# Design review: a minibinder against an anti-sigma factor antagonist

The surface covered by the binder on this anti-sigma factor antagonist from Bacillota is mostly helical. Leucine, valine and isoleucine side chains lie among small glycines and serines, and several arginines add positive charge. The binder has 66 residues and meets this surface mainly through its first and third helices.

Target sequence: MDIRSEKVGDVLVVRVSGELDLATAGEFRHRVDADLDRFGSRDVVIDFSELGFLDSSGLGALLGRYRRVAERGGRVAVSGCAPHVRRVLELSGVMRIIACHPSVREAVAAFGGDTSSASGGGVP

Starting design: PSVPEEFIEIVLAAVAGEGTSDELINEFKSAKESYKKEHPEEMDEEMEKRIDFLFGALKAFLKKSN

The predicted pose of the binder on its target:
Amino acid sequence: MDIRSEKVGDVLVVRVSGELDLATAGEFRHRVDADLDRFGSRDVVIDFSELGFLDSSGLGALLGRYRRVAERGGRVAVSGCAPHVRRVLELSGVMRIIACHPSVREAVAAFGGDTSSASGGGVP
Amino acid sequence: PSVPEEFIEIVLAAVAGEGTSDELINEFKSAKESYKKEHPEEMDEEMEKRIDFLFGALKAFLKKSN
Repeated sequence: MDIRSEKVGDVLVVRVSGELDLATAGEFRHRVDADLDRFGSRDVVIDFSELGFLDSSGLGALLGRYRRVAERGGRVAVSGCAPHVRRVLELSGVMRIIACHPSVREAVAAFGGDTSSASGGGVP
Repeated sequence: PSVPEEFIEIVLAAVAGEGTSDELINEFKSAKESYKKEHPEEMDEEMEKRIDFLFGALKAFLKKSN
């Protein structure tokens, strides 16, 4: 598993590559918490565009991040899910509380609320 | 079709910090047994796998609480 983080506007974007499962869930939890603090962000997009595998332990870790972020007054969304990952999130019902967007840009825009301006960079 | 709403509601309660781990795990087990009894035609192998996957996620969430 590889994790790369950046700030897009006021939103933390965490790109997860490889697998999110029992073996990697601990690192995922730690890195998201550390990067939220380091970047001073409340809202986070978990970018799954390079995620190849998600099991029930990985989903539990995602739910834990949702709770941690919500406790800090923030929101969590996911982006770029491959069809099999998206299907897991849909069929489990988790998308009721964690939105899945086609791209990071769209996820960040949804947090902004009003994105009628067509500015470059994808941040409202 | 996604997992019946009653199962995700238990997970949402857990995420909201409502109830103890033991209470939530027992509630999920009870809901599954009731659903199997009351809706046997809807509890096929694929639905049971989806419910069990969500239960695994609930247990993983509760074990780490983060």

All structures and outcomes here are computed, so each verdict reflects a prediction of the complex and not a laboratory measurement. Each trial makes one or more swaps in the working design, the best so far, and is compared with it.

## Helix faces and the N-terminal loop

Trial 1 makes E9→P/F61→E, and the result is predicted to bind far more weakly. Binder position 9 loses its salt bridge to target R96. Binder F61 had rested against target L63, G64 and R67; in a shifted pose, the glutamate pairs with R29, touches G60 and hydrogen-bonds to the A61 backbone. Proline may disturb the first helix, and losing the ring may cost nonpolar packing, but the trial cannot separate these effects.

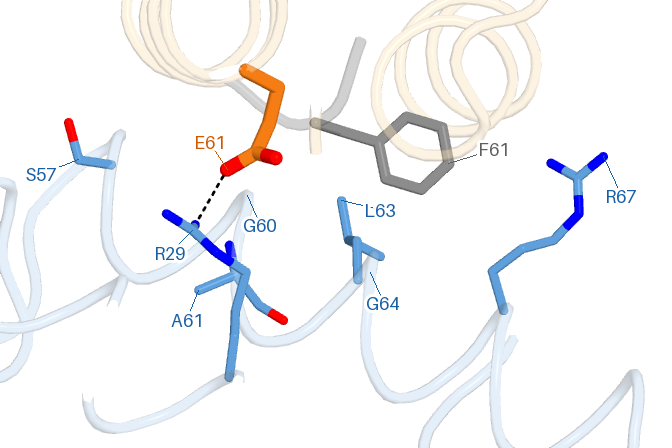
F61→E near target R29, L63, G64 and R67, with the old side chain gray, the new one orange and target residues blue. Only one of the repeated predictions is pictured each time, with dashes for its possible hydrogen bonds; a bond that most other predictions lack is treated as absent in the text.

Trial 2, V3→M, is predicted to bind more tightly and becomes the working design. In the binder's N-terminal loop, valine made a backbone hydrogen bond to target L91, whereas methionine lies against target S92. Binder V11 gains contact with target I97, while binder S2 leaves target L91 and binder E9 loses its bridge to target R96. The longer, flexible side chain may help this end of the binder settle against the surface.

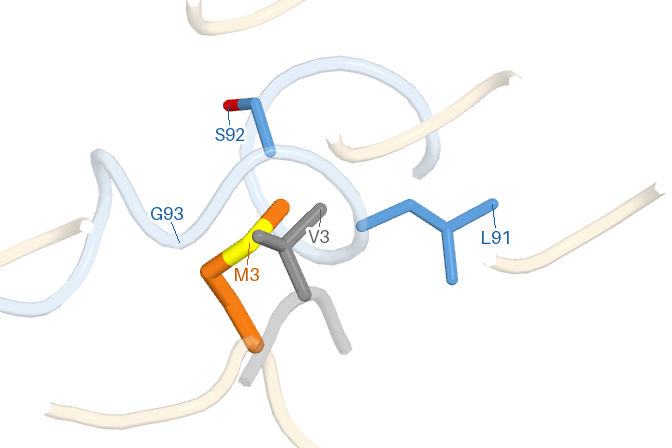
V3→M beside target L91, S92 and G93.

With M3→R/F53→Y in trial 3, predicted binding is much weaker. Arginine finds no lasting partner where methionine met target S92. Tyrosine keeps the ring's contacts with target D55, S56, L59 and V88 and adds hydrogen bonds to the target backbone at L54 and D55. Binder V11, however, loses target L63 and I97. Either swap could be responsible, and the added hydrogen bonds evidently do not compensate.

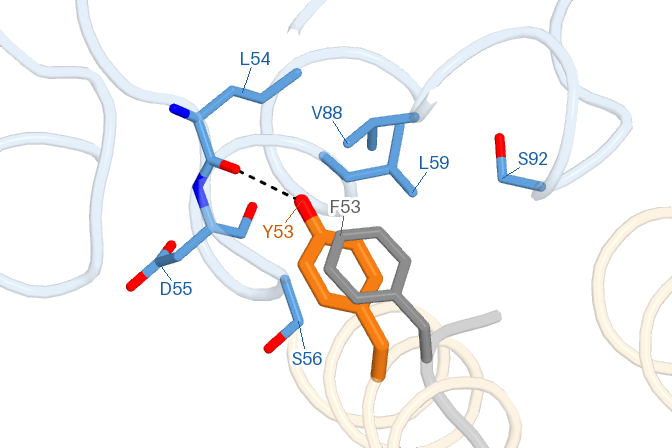
F53→Y among target L54, D55, S56, L59, V88 and S92.

## Around target R29 and R96

Trial 4 tries S65→D, which leaves predicted binding about the same. The binder's serine only grazes target R29, and aspartate makes a hydrogen bond to that residue involving the backbone. No salt bridge appears, which may be why the added charge brings little here. The working design keeps serine.

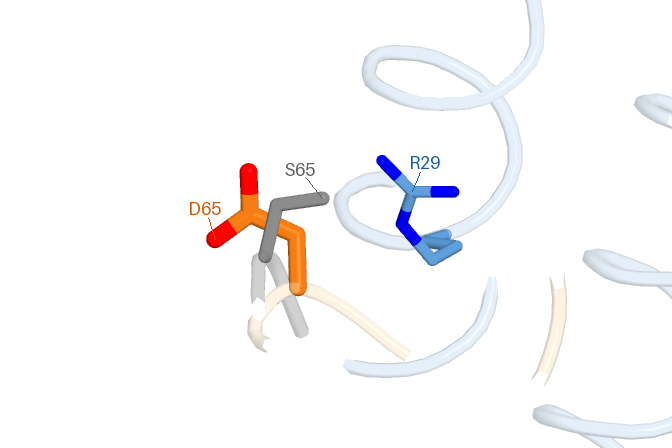
S65→D next to target R29.

E5→D/A60→S, in trial 5, is also predicted to bind about as tightly as the working design. Binder position 5 goes from a marginal contact with target R96 to a salt bridge, and binder I8 comes against the same arginine. Serine at 60, like alanine, only skims target S56, S57 and G60. The closer engagement of R96 brings no evident benefit.

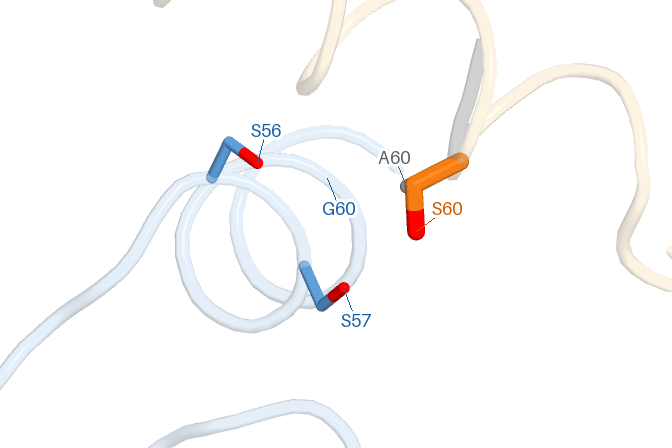
A60→S facing target S56, S57 and G60.

Trial 6 makes E5→H, with no appreciable change in predicted binding. Histidine hydrogen-bonds to target R96, which the glutamate hardly reached. Together with the previous trial, this suggests that position 5 accepts varied polar side chains.

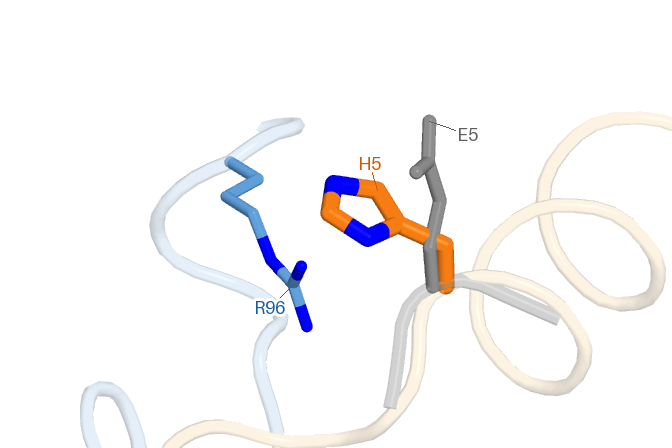
E5→H alongside target R96.

## The nonpolar patch at target L59 and L63

In trial 7, F53→I leaves predicted binding essentially level. The ring's packing against target D55, S56, L59 and V88 gives way to a backbone hydrogen bond with S56 and contact with S92. Binder L54 also reaches target S92. These new contacts may offset the lost ones, so an aromatic ring does not appear essential here.

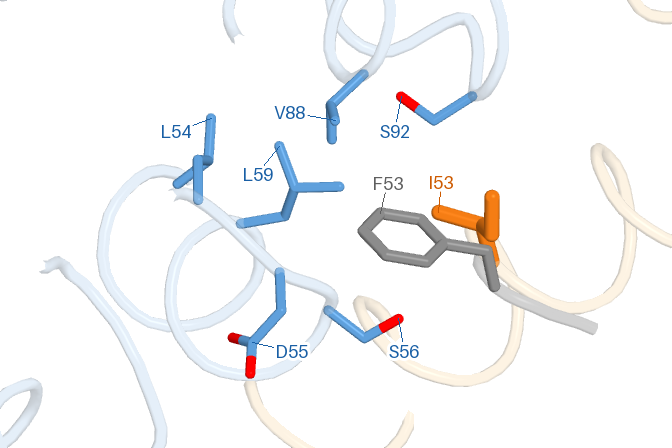
F53→I with target D55, S56, L59, V88 and S92.

Trial 8, F61→Y, is predicted to bind neither more tightly nor more weakly. Tyrosine retains the contacts with target L63, G64 and R67 and extends to G60. Unlike the earlier glutamate, it preserves a flat ring that can lie close to the target helix where glycines leave room, which probably explains the tolerance.

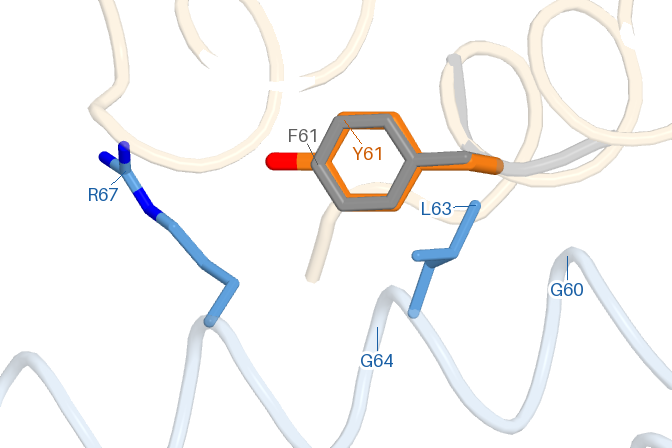
F61→Y against target G60, L63, G64 and R67.

Trial 9 combines V15→D/A57→I, and the design is predicted to bind far more weakly. Beforehand, binder V15 sits against target L63 and Y66, and binder A57 against target S56 and L59. Afterwards the binder cannot be placed reliably, so there are no new contacts to interpret. A charge on a nonpolar patch and a bulky branch in a tight space are both plausible causes.

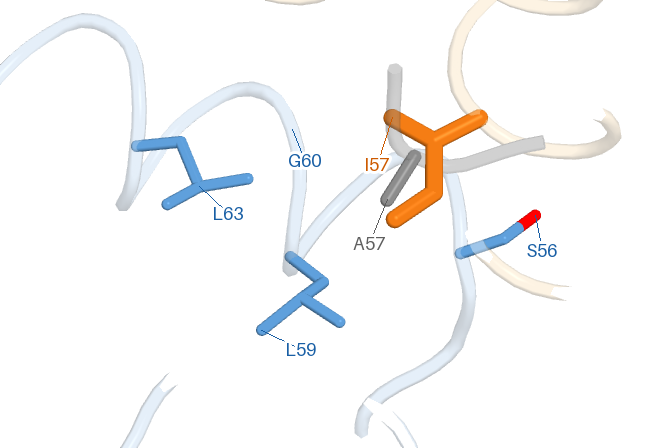
A57→I near target S56, L59, G60 and L63.

## The two ends of the binder

Trial 10 makes K64→Y/S65→D, and the pair is predicted to bind more tightly. The lysine had no stable target contact, whereas tyrosine lies against target R29. Where serine only brushed R29, aspartate now forms salt bridges with target R29, R65 and R68 and touches G64. Elsewhere, binder E9 regains target R96 and binder V11 loses target I97.

S65→D alone made no difference, so the ring may help position the aspartate among the arginines. K64→Y is not tested alone, however, and its share is uncertain. Both swaps join M3 in the working design.

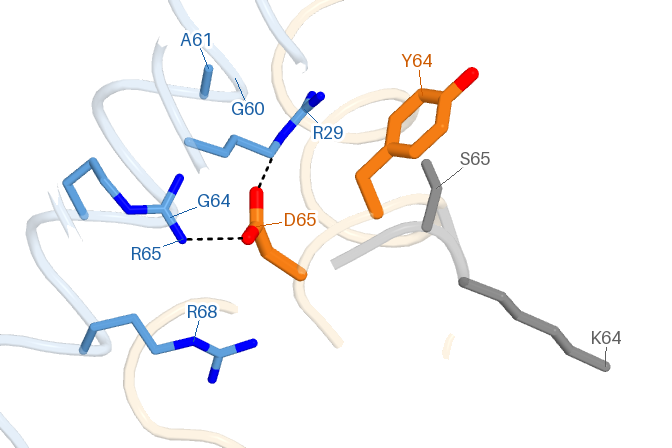
K64→Y/S65→D near target R29, G64, R65 and R68, with the old binder laid onto the new pose.

Y64→H follows in trial 11, and predicted binding holds steady. Histidine rests against target R29 as tyrosine does, suggesting that a smaller ring can serve. The working design retains Y64.

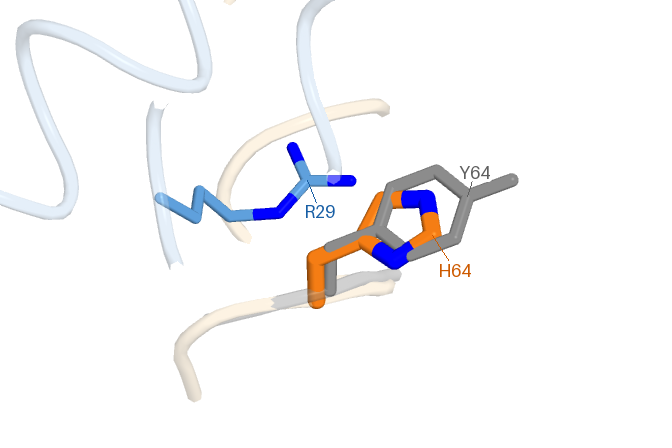
Y64→H beside target R29.

Trial 12 tests E5→D by itself, and predicted affinity scarcely moves. In this working design binder E5 forms a salt bridge with target R96, which the shorter aspartate only just reaches. Since gaining that bridge in trial 5 also came with no change, it probably contributes little.

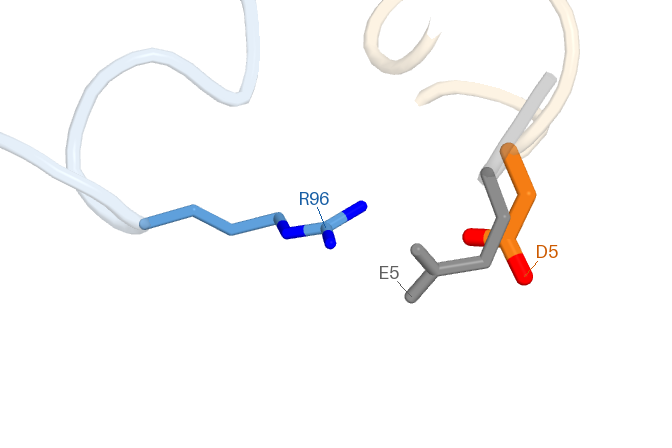
E5→D near target R96.

## Along the target helix from S56 to L63

Trial 13, V11→K/A57→S, is predicted to bind more weakly. Lysine keeps valine's contact with target L63 and adds a hydrogen bond to the target S92 backbone, while serine keeps alanine's contacts with target S56 and L59. Binder L54 gains target S92, but binder M3 loses it, and binder E9 parts from target R96. Both swaps put polar groups near nonpolar surface, where shedding water may be costly, though neither can be singled out.

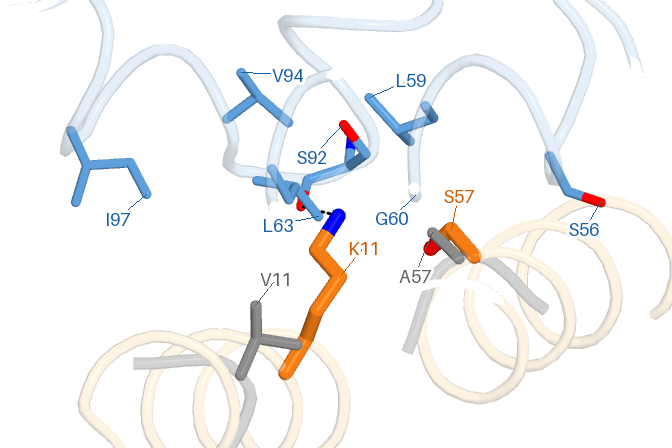
V11→K/A57→S among target S56, L59, L63, S92, V94 and I97.

For A60→S alone, in trial 14, predicted binding is about unchanged. Serine turns alanine's faint contact with target R29 into a hydrogen bond, while binder D65 loses its salt bridge to target R68. The gain and loss may cancel.

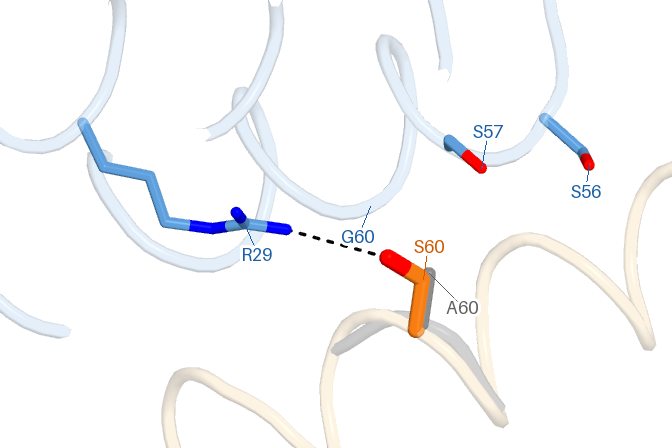
A60→S with target R29, S56, S57 and G60.

Trial 15 introduces L54→T/A60→H, giving a design predicted to bind more weakly. Binder L54 lightly touched target S92 and V94, and threonine keeps only the light touch on S92. Histidine reaches further than alanine, hydrogen-bonding to target R29 and pressing against S57, G60 and A61. Meanwhile binder D65 loses its bridge to target R29, and binder M3 leaves target S92. Histidine may compete for the arginine, or threonine may support the binder's helix less well than leucine.

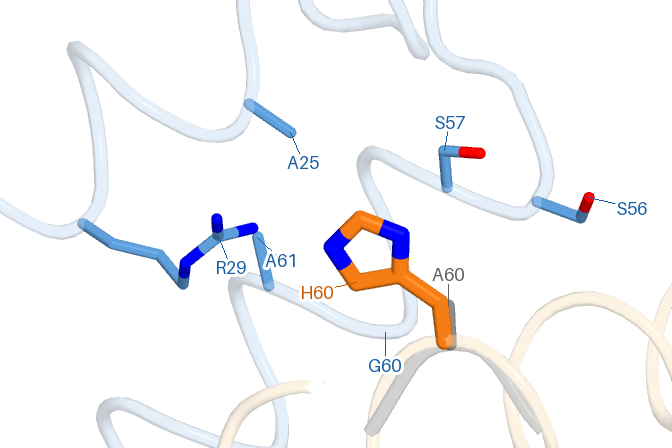
A60→H near target R29, S57, G60 and A61.

## The rim of the interface

Trial 16 reverses a charge with E18→K, to no clear effect on predicted binding. Neither side chain holds a contact with the target from this binder loop, which is consistent with the result.

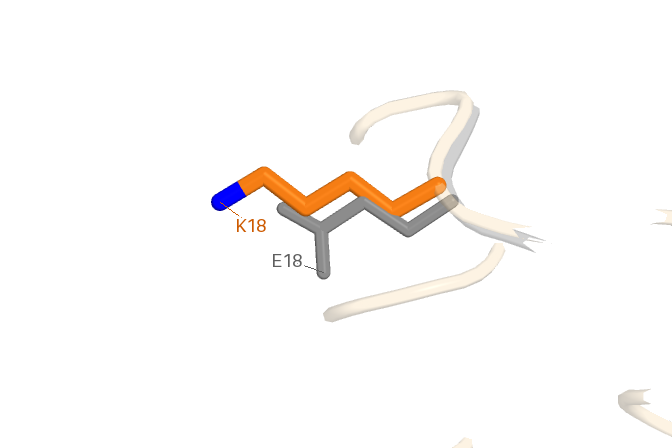
E18→K, with no target residue close enough to be drawn.

In trial 17, E9→Q is predicted to bind much as the working design does. Glutamine gives up the salt bridge to target R96, and binder N66 gains a hydrogen bond to target R67. The bridge therefore seems dispensable, and its loss alone is unlikely to explain trial 1.

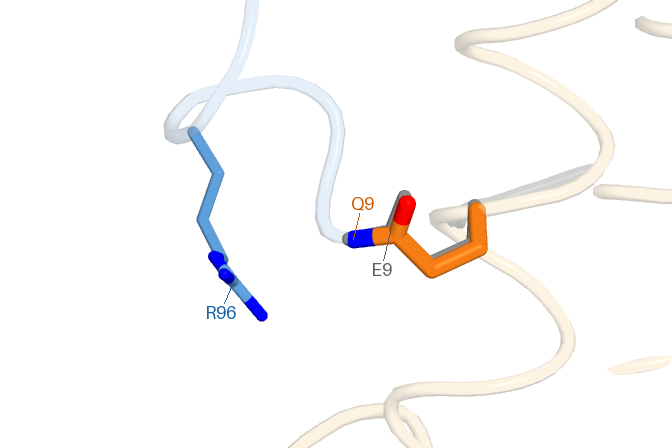
E9→Q and target R96.

Trial 18 makes Y64→W, and predicted binding again stays level. Tryptophan takes over tyrosine's contact with target R29. All the rings tried here behave alike, so ring size appears to matter little.

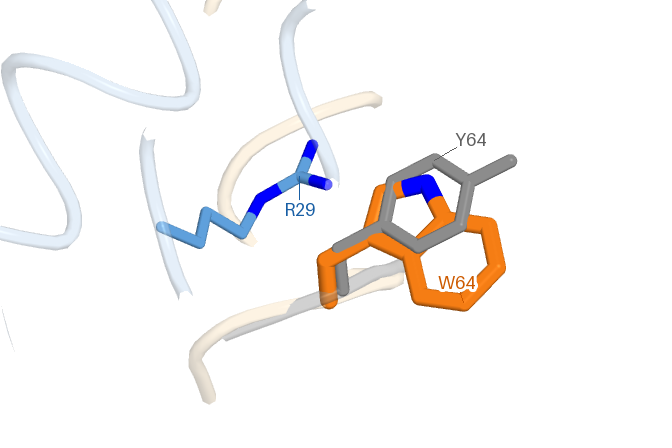
Y64→W against target R29.

## The interface as a whole

The best design overall is that of trial 10, carrying V3→M/K64→Y/S65→D. It is predicted to bind far more tightly than the starting design, and its interface is modelled with confidence.

Final design: PSMPEEFIEIVLAAVAGEGTSDELINEFKSAKESYKKEHPEEMDEEMEKRIDFLFGALKAFLKYDN

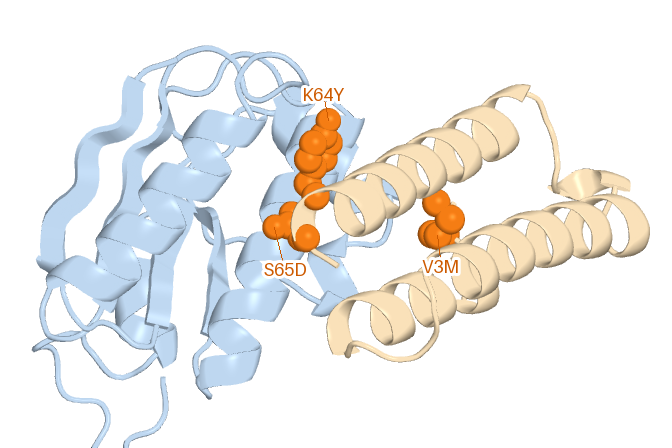
The whole final complex, with the target pale blue, the binder pale orange and the side chains that differ from the start as orange spheres.

The predictions favor a nonpolar center. Binder I8, V11, L12 and V15 on the first helix cover the region around target L63, Y66, G93 and I97, while binder F53, A57 and F61 on the third cover target S56, L59, L63, G64 and V88. Position 53 accepts phenylalanine or isoleucine, and position 61 phenylalanine or tyrosine. At the ends, they favor methionine at 3 against target S92, and a ring at 64 together with aspartate at 65 facing target R29, R65 and R68. Adjusting the binder's polar contacts with target R96 offers little.

The changes to avoid are less certain, because every predicted loss comes from paired swaps. The suspects are charge at binder positions 3, 11, 15 or 61, proline in the first helix, replacement of the small nonpolar A57, tyrosine at 53, threonine at 54, and a side chain as large as histidine at 60.